# Side-chain replacements in a nanobody against a Stephania leucine-rich repeat protein

How can a binder cover exposed hydrophobic side chains while accommodating the charged and polar groups beside them? Burying nonpolar surface is favorable, but polar groups stripped of water need new partners. This was the problem posed by an R13L1/DRL21-like LRR repeat region domain-containing protein from Stephania.

Target sequence: MLKSLEIEHFTNLTELPEWIGNLASLEELEIWRCENLTHLPSKEHMQRLIFLKQLCIEDCPRLEERCRRDGPEWPKISHIHI

Starting nanobody: QVQLVESGGGLVQAGGSLRLSCAASGSLSGVVRMGWYRQAPGKQRELVAAIFTDGVARYADSVKGRFTISRDNAKNTVYLQMNSLKPGDTAVYYCNLFKSEGDINEHYWGQGTQVTVSS

In silico complex, binder last:
């Protein structure tokens, strides 16, 4: 019954695994210092995290750029702002 | 446009059961999930249960083991079976339908049905 997950300092990680979408109770996801990370799980898997209230992405320059409102990852997270 | 028609609320004694129904009609392409939220007086609306189009169900911790969500795909209808009701379950229950097509995310809401659990 994991409610909080931190992913920190995985410098060679480029994609988050899809199994994160199976963390049905997850309320907080923090991603920190993952310099080469470019991809969140698929939109379908991200939409399964219906209790997710807080998504924090810091010091992940590539992922941050891709998660801007005009970026390719934005559709995966825009539902979190209901 | 989506229309949601709710039914099944009412007054029940603690320990009792109720079954809510919500029928969806209209433009249903892109539906991701349907579910139920509730709002007690003076509180924020909270997610109670949801069911995805592939049949996966999710529940708030406060209702796990007591409530069951189910779906009849042929009728585009979801049901919430509420067992072992407690006074703390008293709220207006709202049916919700979430659609996602491309970059467009839409929530549709029913008008709400009152559930009152007396001790």
């Amino acid at each position: 019954m994991l409610k909080s997950l931190e992913i920190e300092h995985f410098t060679n990680l480029t994609e988050l695994p899809e199994w994160i979408g199976n963390l049905a109770s997850l309320e907080e996801l923090e991603i920190w210092r993952c310099e080469n990370l470019t991809h969140l799980p698929s939109k379908e898997h991200m939409q399964r995290l219906i209790f997710l209230k807080q998504l924090c992405i810091e010091d992940c320059p590539r992922l941050e750029e891709r998660c801007r409102r005009d970026g390719p990852e934005w559709p995966k997270i825009s539902h979190i702002h209901i | 446009q989506v229309q949601l028609v709710e039914s099944g609320g009412g007054l029940v004694q603690a320990g009792g059961s109720l079954r809510l129904s919500c029928a969806a009609s209209g433009s249903l392409s892109g539906v991701v999930r349907m579910g139920w939220y509730r709002q007690a007086p003076g509180k924020q609306r909270e997610l109670v249960a949801a069911i995805f189009t592939d049949g996966v169900a999710r529940y708030a911790d406060s209702v796990k083991g007591r409530f069951t969500i189910s779906r009849d795909n042929a009728k585009n209808t979801v049901y919430l079976q509420m067992n072992s009701l407690k006074p703390g379950d008293t709220a207006v229950y709202y049916c919700n339908l979430f659609k996602s097509e491309g970059d467009i995310n839409e929530h549709y809401w029913g008008q709400g049905t009152q559930v009152t659990v007396s001790s």

Nothing here was measured: the structures were predicted, and every statement about binding was inferred from them. Numbering is sequential along each chain and follows no antibody scheme.

On the target, the loop residues Ile50 and Phe51 offered nonpolar surface near the helical Lys43, Gln47 and Arg48, and another helix presented Pro75, Ser78 and His79. Each mutant was compared with the incumbent, the best design up to that point. All replacements were in the nanobody.

## Ser100Thr

Ser100Thr was predicted to bind more weakly than the starting design. In CDR3, Ser100 had hydrogen-bonded to the target's Lys43 and Gln47, whereas the mutant could not be placed reliably. Threonine keeps the hydroxyl, so its extra methyl group may have been hard to accommodate.

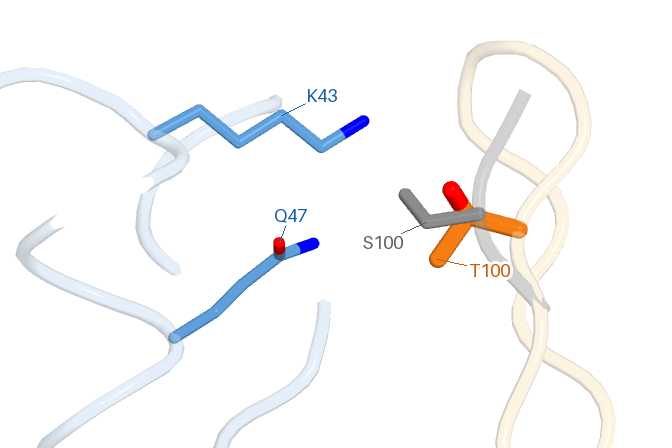
Ser100Thr beside target Lys43 and Gln47, with the old side chain gray, the new one orange and target residues blue. These views use one predicted model apiece and draw its polar contacts as dashes; the discussion ignores those that don't recur across predictions.

## Ser29Phe and Arg58Met

This pair was predicted to bind more tightly and became the incumbent. Met58 in CDR2 kept arginine's packing against target Ala24 and Ile50, and replaced a like-charge approach to target Arg48 with packing. Binder Asp103 also gained contact with target Pro75. Position 29 in CDR1 made no lasting contact either way. Charge relief may have helped, but neither replacement was tested alone.

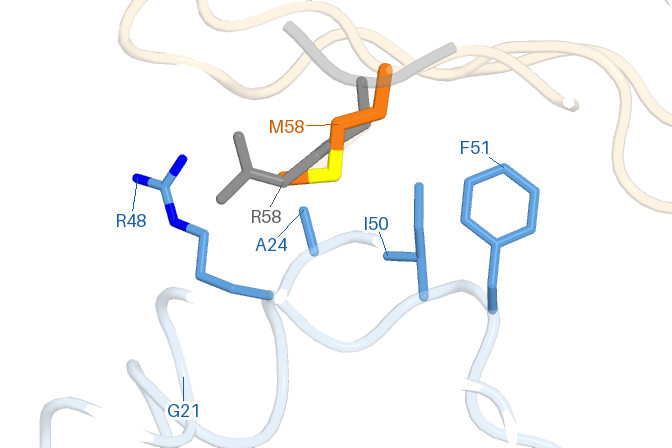
Arg58Met near target Ala24, Arg48, Ile50 and Phe51.

## Tyr59Phe and Asp103Glu

Weaker binding was predicted for this mutant. Position 59 in CDR2 still grazed target Phe51, and Glu103 in CDR3 rested on target Pro75 as aspartate had. The contacts did not explain the loss.

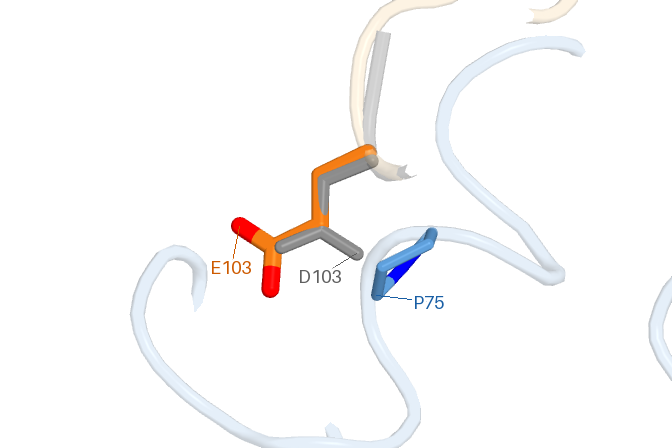
Asp103Glu beside target Pro75.

## Val32Asn and Phe52Gln

Together these were predicted to bind far more weakly. Val32 in CDR1 had packed against target Gln47, and Phe52 in CDR2 against Gln47, Arg48 and Ile50. With polar amides replacing both, no convincing arrangement emerged, plausibly because nonpolar cover was lost.

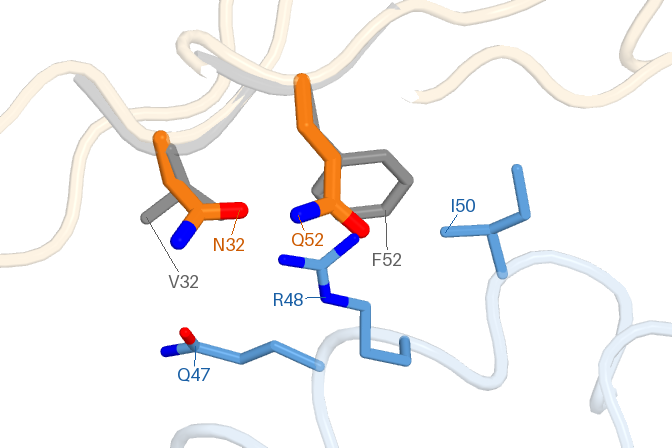
Val32Asn and Phe52Gln laid onto the earlier pose, with target Gln47, Arg48 and Ile50.

## Val56Leu

The leucine mutant was expected to bind more weakly. Both side chains at this CDR2 position only brushed target Arg48, so the added carbon brought no new packing. Why it did harm was unclear.

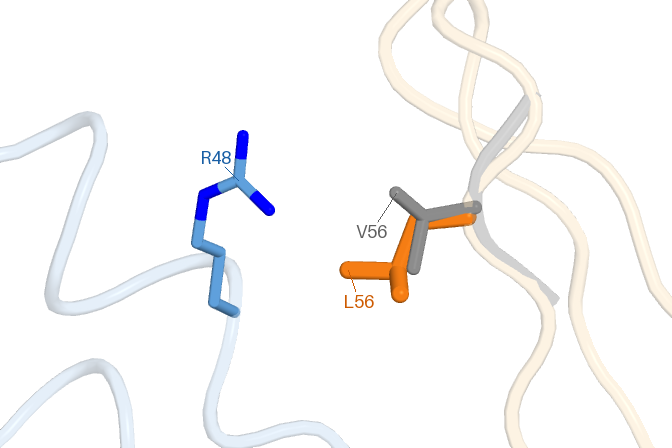
Val56Leu near target Arg48.

## Phe52Met

Phe52Met was predicted to bind much more weakly. The ring's packing on target Gln47, Arg48 and Ile50 gave way to an uncertain placement of the binder. Methionine is also hydrophobic, which suggested that a broad, rigid ring mattered here.

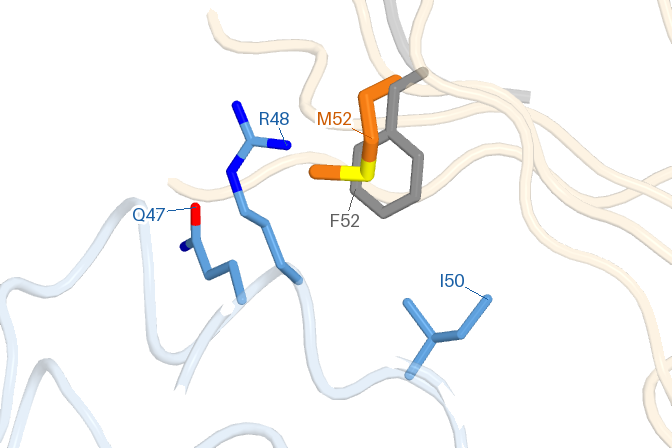
Phe52Met with target Gln47, Arg48 and Ile50.

## Arg33Tyr and Met58Arg

Tighter binding was predicted, and this mutant became the incumbent. Tyr33 in CDR1 packed on target Ile50 as arginine had, but offered an uncharged ring that may suit that nonpolar neighbor better. The restored Arg58 lay against target Ala24 and Ile50 without methionine's contact to Arg48. Its return cautioned against crediting the earlier gain to charge relief alone.

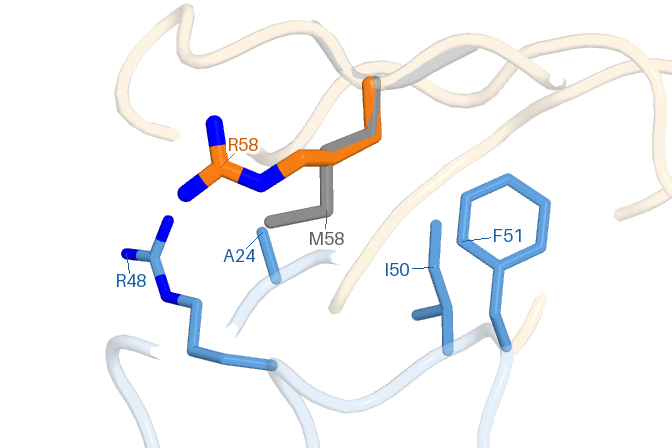
Met58Arg among target Ala24, Arg48, Ile50 and Phe51.

## Ser100Trp and Asp103Tyr

This mutant was predicted to bind far more weakly. Ser100 had hydrogen-bonded to target Lys43 and Gln47, and Asp103 had touched Pro75; with aromatics at both positions, the complex had no dependable geometry. Crowding at position 100 would fit the threonine result, although Tyr103 could have contributed.

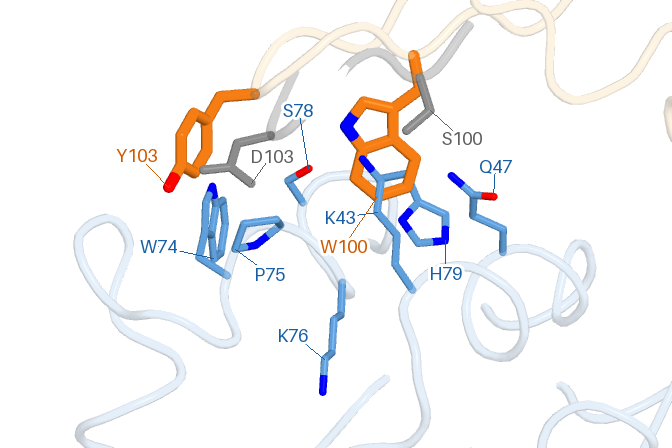
Ser100Trp and Asp103Tyr near target Lys43, Gln47, Pro75 and His79.

## Ala50Leu and Phe98Tyr

The pair was computed to bind more weakly. Leu50 in CDR2 packed on target Ile50, which alanine had scarcely reached, but Tyr98 in CDR3 only skimmed target Gln47 and His79, where phenylalanine had packed. Binder Asn105 gained packing on His79 while losing a hydrogen bond to the Pro75 backbone. Binder Tyr33 and Ala60 lost contact with target Ile50 and Phe51, respectively. The added bulk seemed to displace useful contacts.

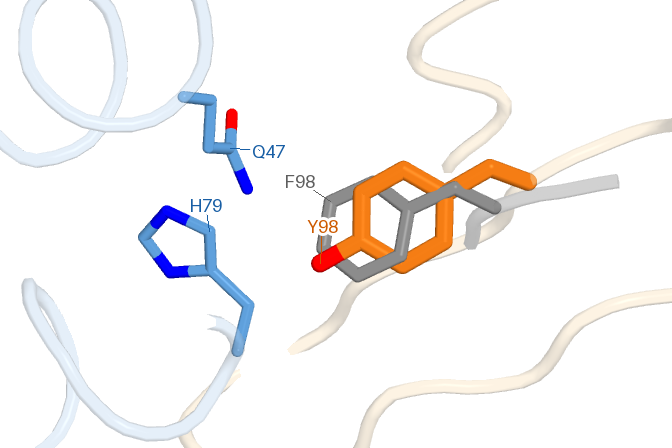
Phe98Tyr beside target Gln47 and His79.

## Ala50Ser and Phe98Trp

Much weaker binding was predicted here. Ala50 had lightly touched target Ile50, and Phe98 had packed on Gln47 and His79, but the mutant found no credible docking position. Either the larger ring or a hydroxyl beside Ile50 might have been responsible.

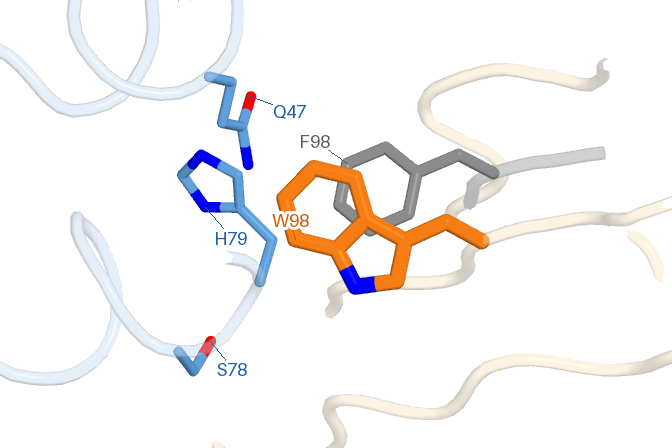
Phe98Trp with target Gln47, Ser78 and His79.

## Asn105Ser

Asn105Ser was predicted to bind more tightly and was carried forward. The shorter CDR3 side chain kept the hydrogen bond to target Ser78 and gave up the one to the Pro75 backbone. Meanwhile, binder Tyr37 and His107 gained packing on target Ile82, and His107 hydrogen-bonded to the His79 backbone. Serine may have let these neighbors settle closer.

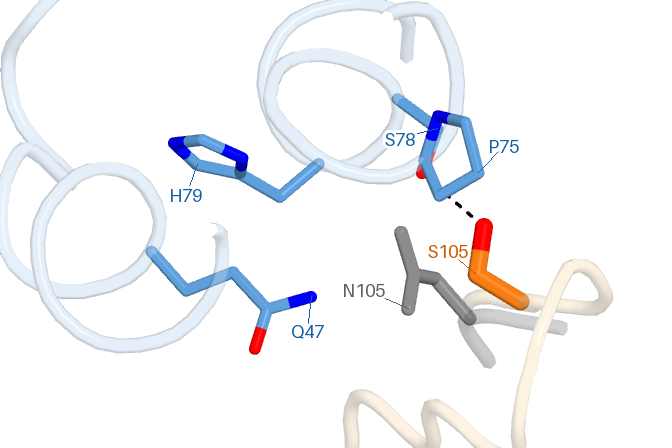
Asn105Ser near target Gln47, Pro75, Ser78 and His79.

## Gly102Pro and Asp103Pro

The double proline mutant was expected to bind far more weakly. Pro102 packed on target Pro75, but glycine's backbone hydrogen bond to Lys43 vanished, and position 103 lost steady contact. Target Gln47 gained binder Phe52 as a partner and lost Phe98. Proline restricts the backbone and lacks an amide hydrogen, so CDR3 was probably distorted.

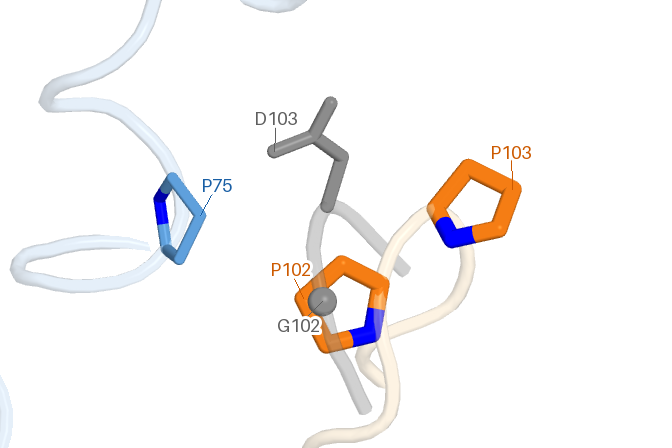
Gly102Pro and Asp103Pro beside target Pro75, with the old binder laid onto the new pose.

## Gly102Leu and Asp103Phe

These replacements were predicted to bind much more weakly. Leu102 made only glancing contact with target Lys43 and Pro75, without the backbone hydrogen bond. Phe103 kept the Pro75 contact, and binder Phe52 picked up target Gln47. Hydrophobic bulk apparently could not compensate.

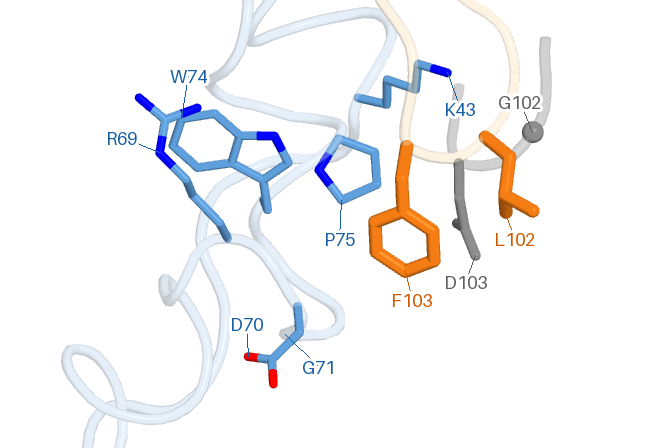
Gly102Leu and Asp103Phe near target Lys43, Gly71, Trp74 and Pro75.

## Asp103Phe

On its own, Asp103Phe was also predicted to bind far more weakly. The ring extended its packing from target Pro75 to Gly71 and Pro72, yet binder Gly102 lost its hydrogen bond to Lys43. Binder Phe52 took over from Phe98 against target Gln47, and Arg58 approached the like-charged target Arg48. Phe103 could therefore have sufficed for the preceding loss, perhaps by shifting the loop.

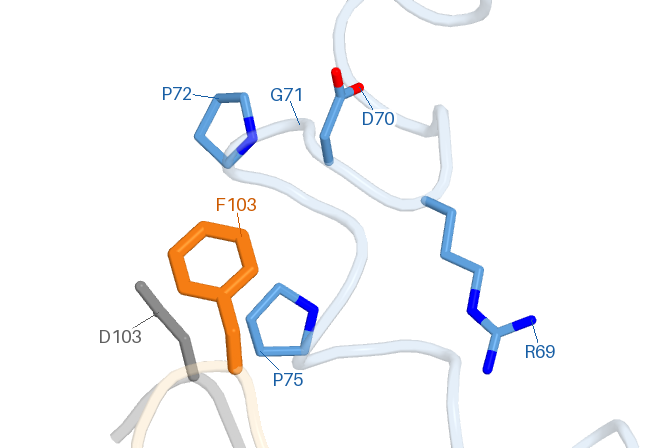
Asp103Phe beside target Gly71, Pro72 and Pro75.

## Arg58Phe

Weaker binding was computed for Arg58Phe. The ring kept target Ala24 and Ile50 and added Arg48, much as methionine had. Binder Phe52 gained target Gln47, but Asp103 lost Pro75. A flexible chain may suit this position better than a rigid ring.

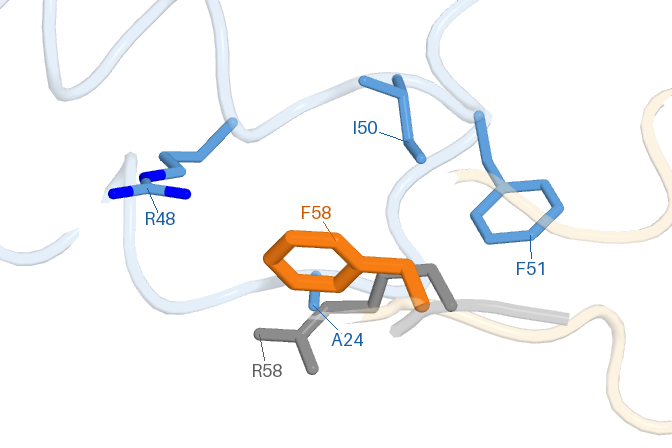
Arg58Phe with target Ala24, Arg48, Ile50 and Phe51.

## Asp54Ser and Val56Ile

This CDR2 pair was predicted to bind far more weakly. Asp54 had formed a salt bridge with target Arg48, which Val56 had grazed; neither new residue held a contact. Losing the charge pair was the likelier cause, though it was not isolated.

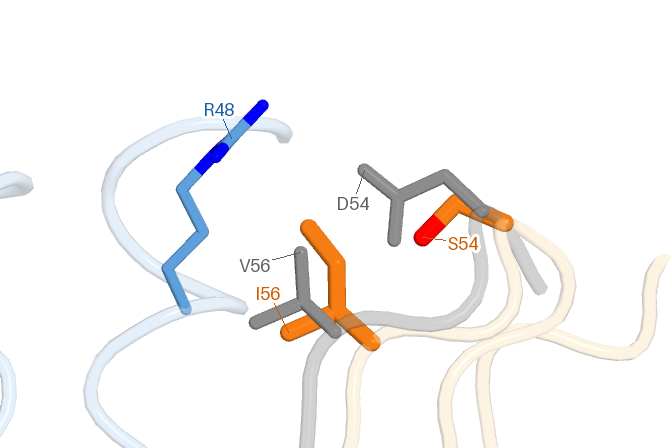
Asp54Ser and Val56Ile near target Arg48.

## Phe29Ser and Phe98His

The mutant was expected to bind much more weakly. Position 29 remained without a steady partner, while His98 kept target His79 but lost Gln47. Binder Tyr37 left target Ile82, and the hydrogen bonds from binder Ser105 to Ser78 and His107 to His79 disappeared. The smaller, more polar ring may have loosened this region, although Ser29 could have acted indirectly.

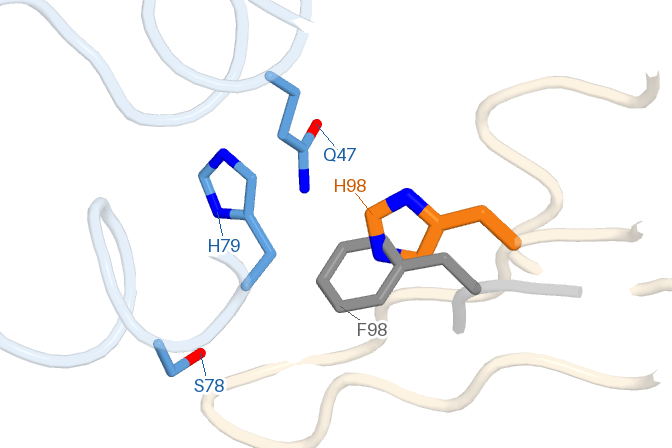
Phe98His beside target Gln47, Ser78 and His79.

## Asp54Gln and Gly102Ser

Far weaker binding was predicted for this pair. Ser102 preserved the backbone hydrogen bond to target Lys43, but neutral Gln54 lost the Arg48 salt bridge, and binder Val32 left target Gln47. As with serine at position 54, the missing carboxylate was the leading suspect.

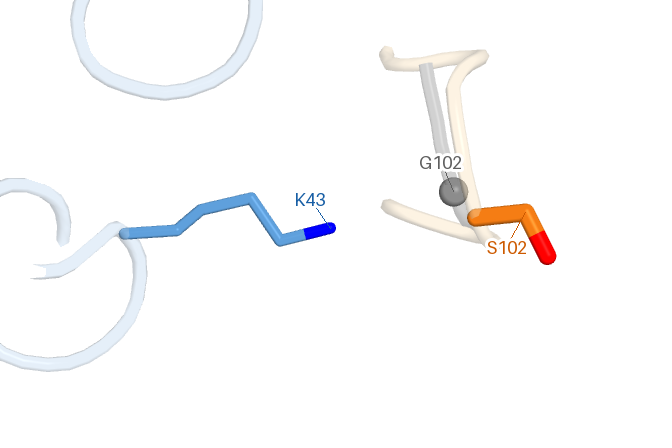
Gly102Ser beside target Lys43.

## The final design

The best design was the Asn105Ser mutant, which also carried Ser29Phe and Arg33Tyr. It was predicted to bind far more tightly than the starting nanobody, with moderate confidence in the modelled interface.

Final sequence: QVQLVESGGGLVQAGGSLRLSCAASGSLFGVVYMGWYRQAPGKQRELVAAIFTDGVARYADSVKGRFTISRDNAKNTVYLQMNSLKPGDTAVYYCNLFKSEGDISEHYWGQGTQVTVSS

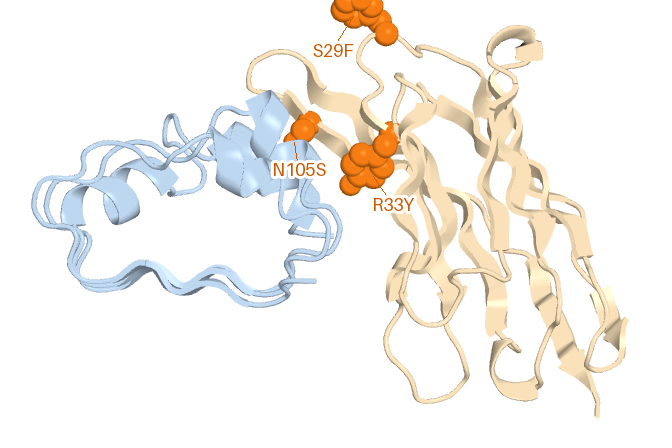
The final complex, with the target pale blue, the binder pale orange and side chains that differ from the start as orange spheres.

## What the target wanted

The predictions favored nonpolar cover for target Ile50 and Phe51, supplied by binder Tyr33, Leu47, Phe52, Ala60 and the flexible chain of Arg58. Phenylalanine was preferred at position 52, against target Arg48 and Ile50, and apparently at position 98, against Gln47 and His79. Binder Tyr37, His107 and Trp109 covered target Ile82.

Around this packing, the predictions favored a carboxylate at binder position 54 for target Arg48; Asp61 paired similarly with target Lys3, but was never varied. CDR3 did best with small residues: Ser100 for target Lys43 and Gln47, Gly102 for Lys43, Asp103 against Pro75, and Ser105 for Ser78.

The changes to avoid were bulk at positions 100, 102 and 103, prolines in that loop, substitutes for Phe52 or Phe98, and loss of the charge at position 54, though several of these were tested only in pairs. Extra local packing was repeatedly outweighed in the predictions when contacts elsewhere were lost.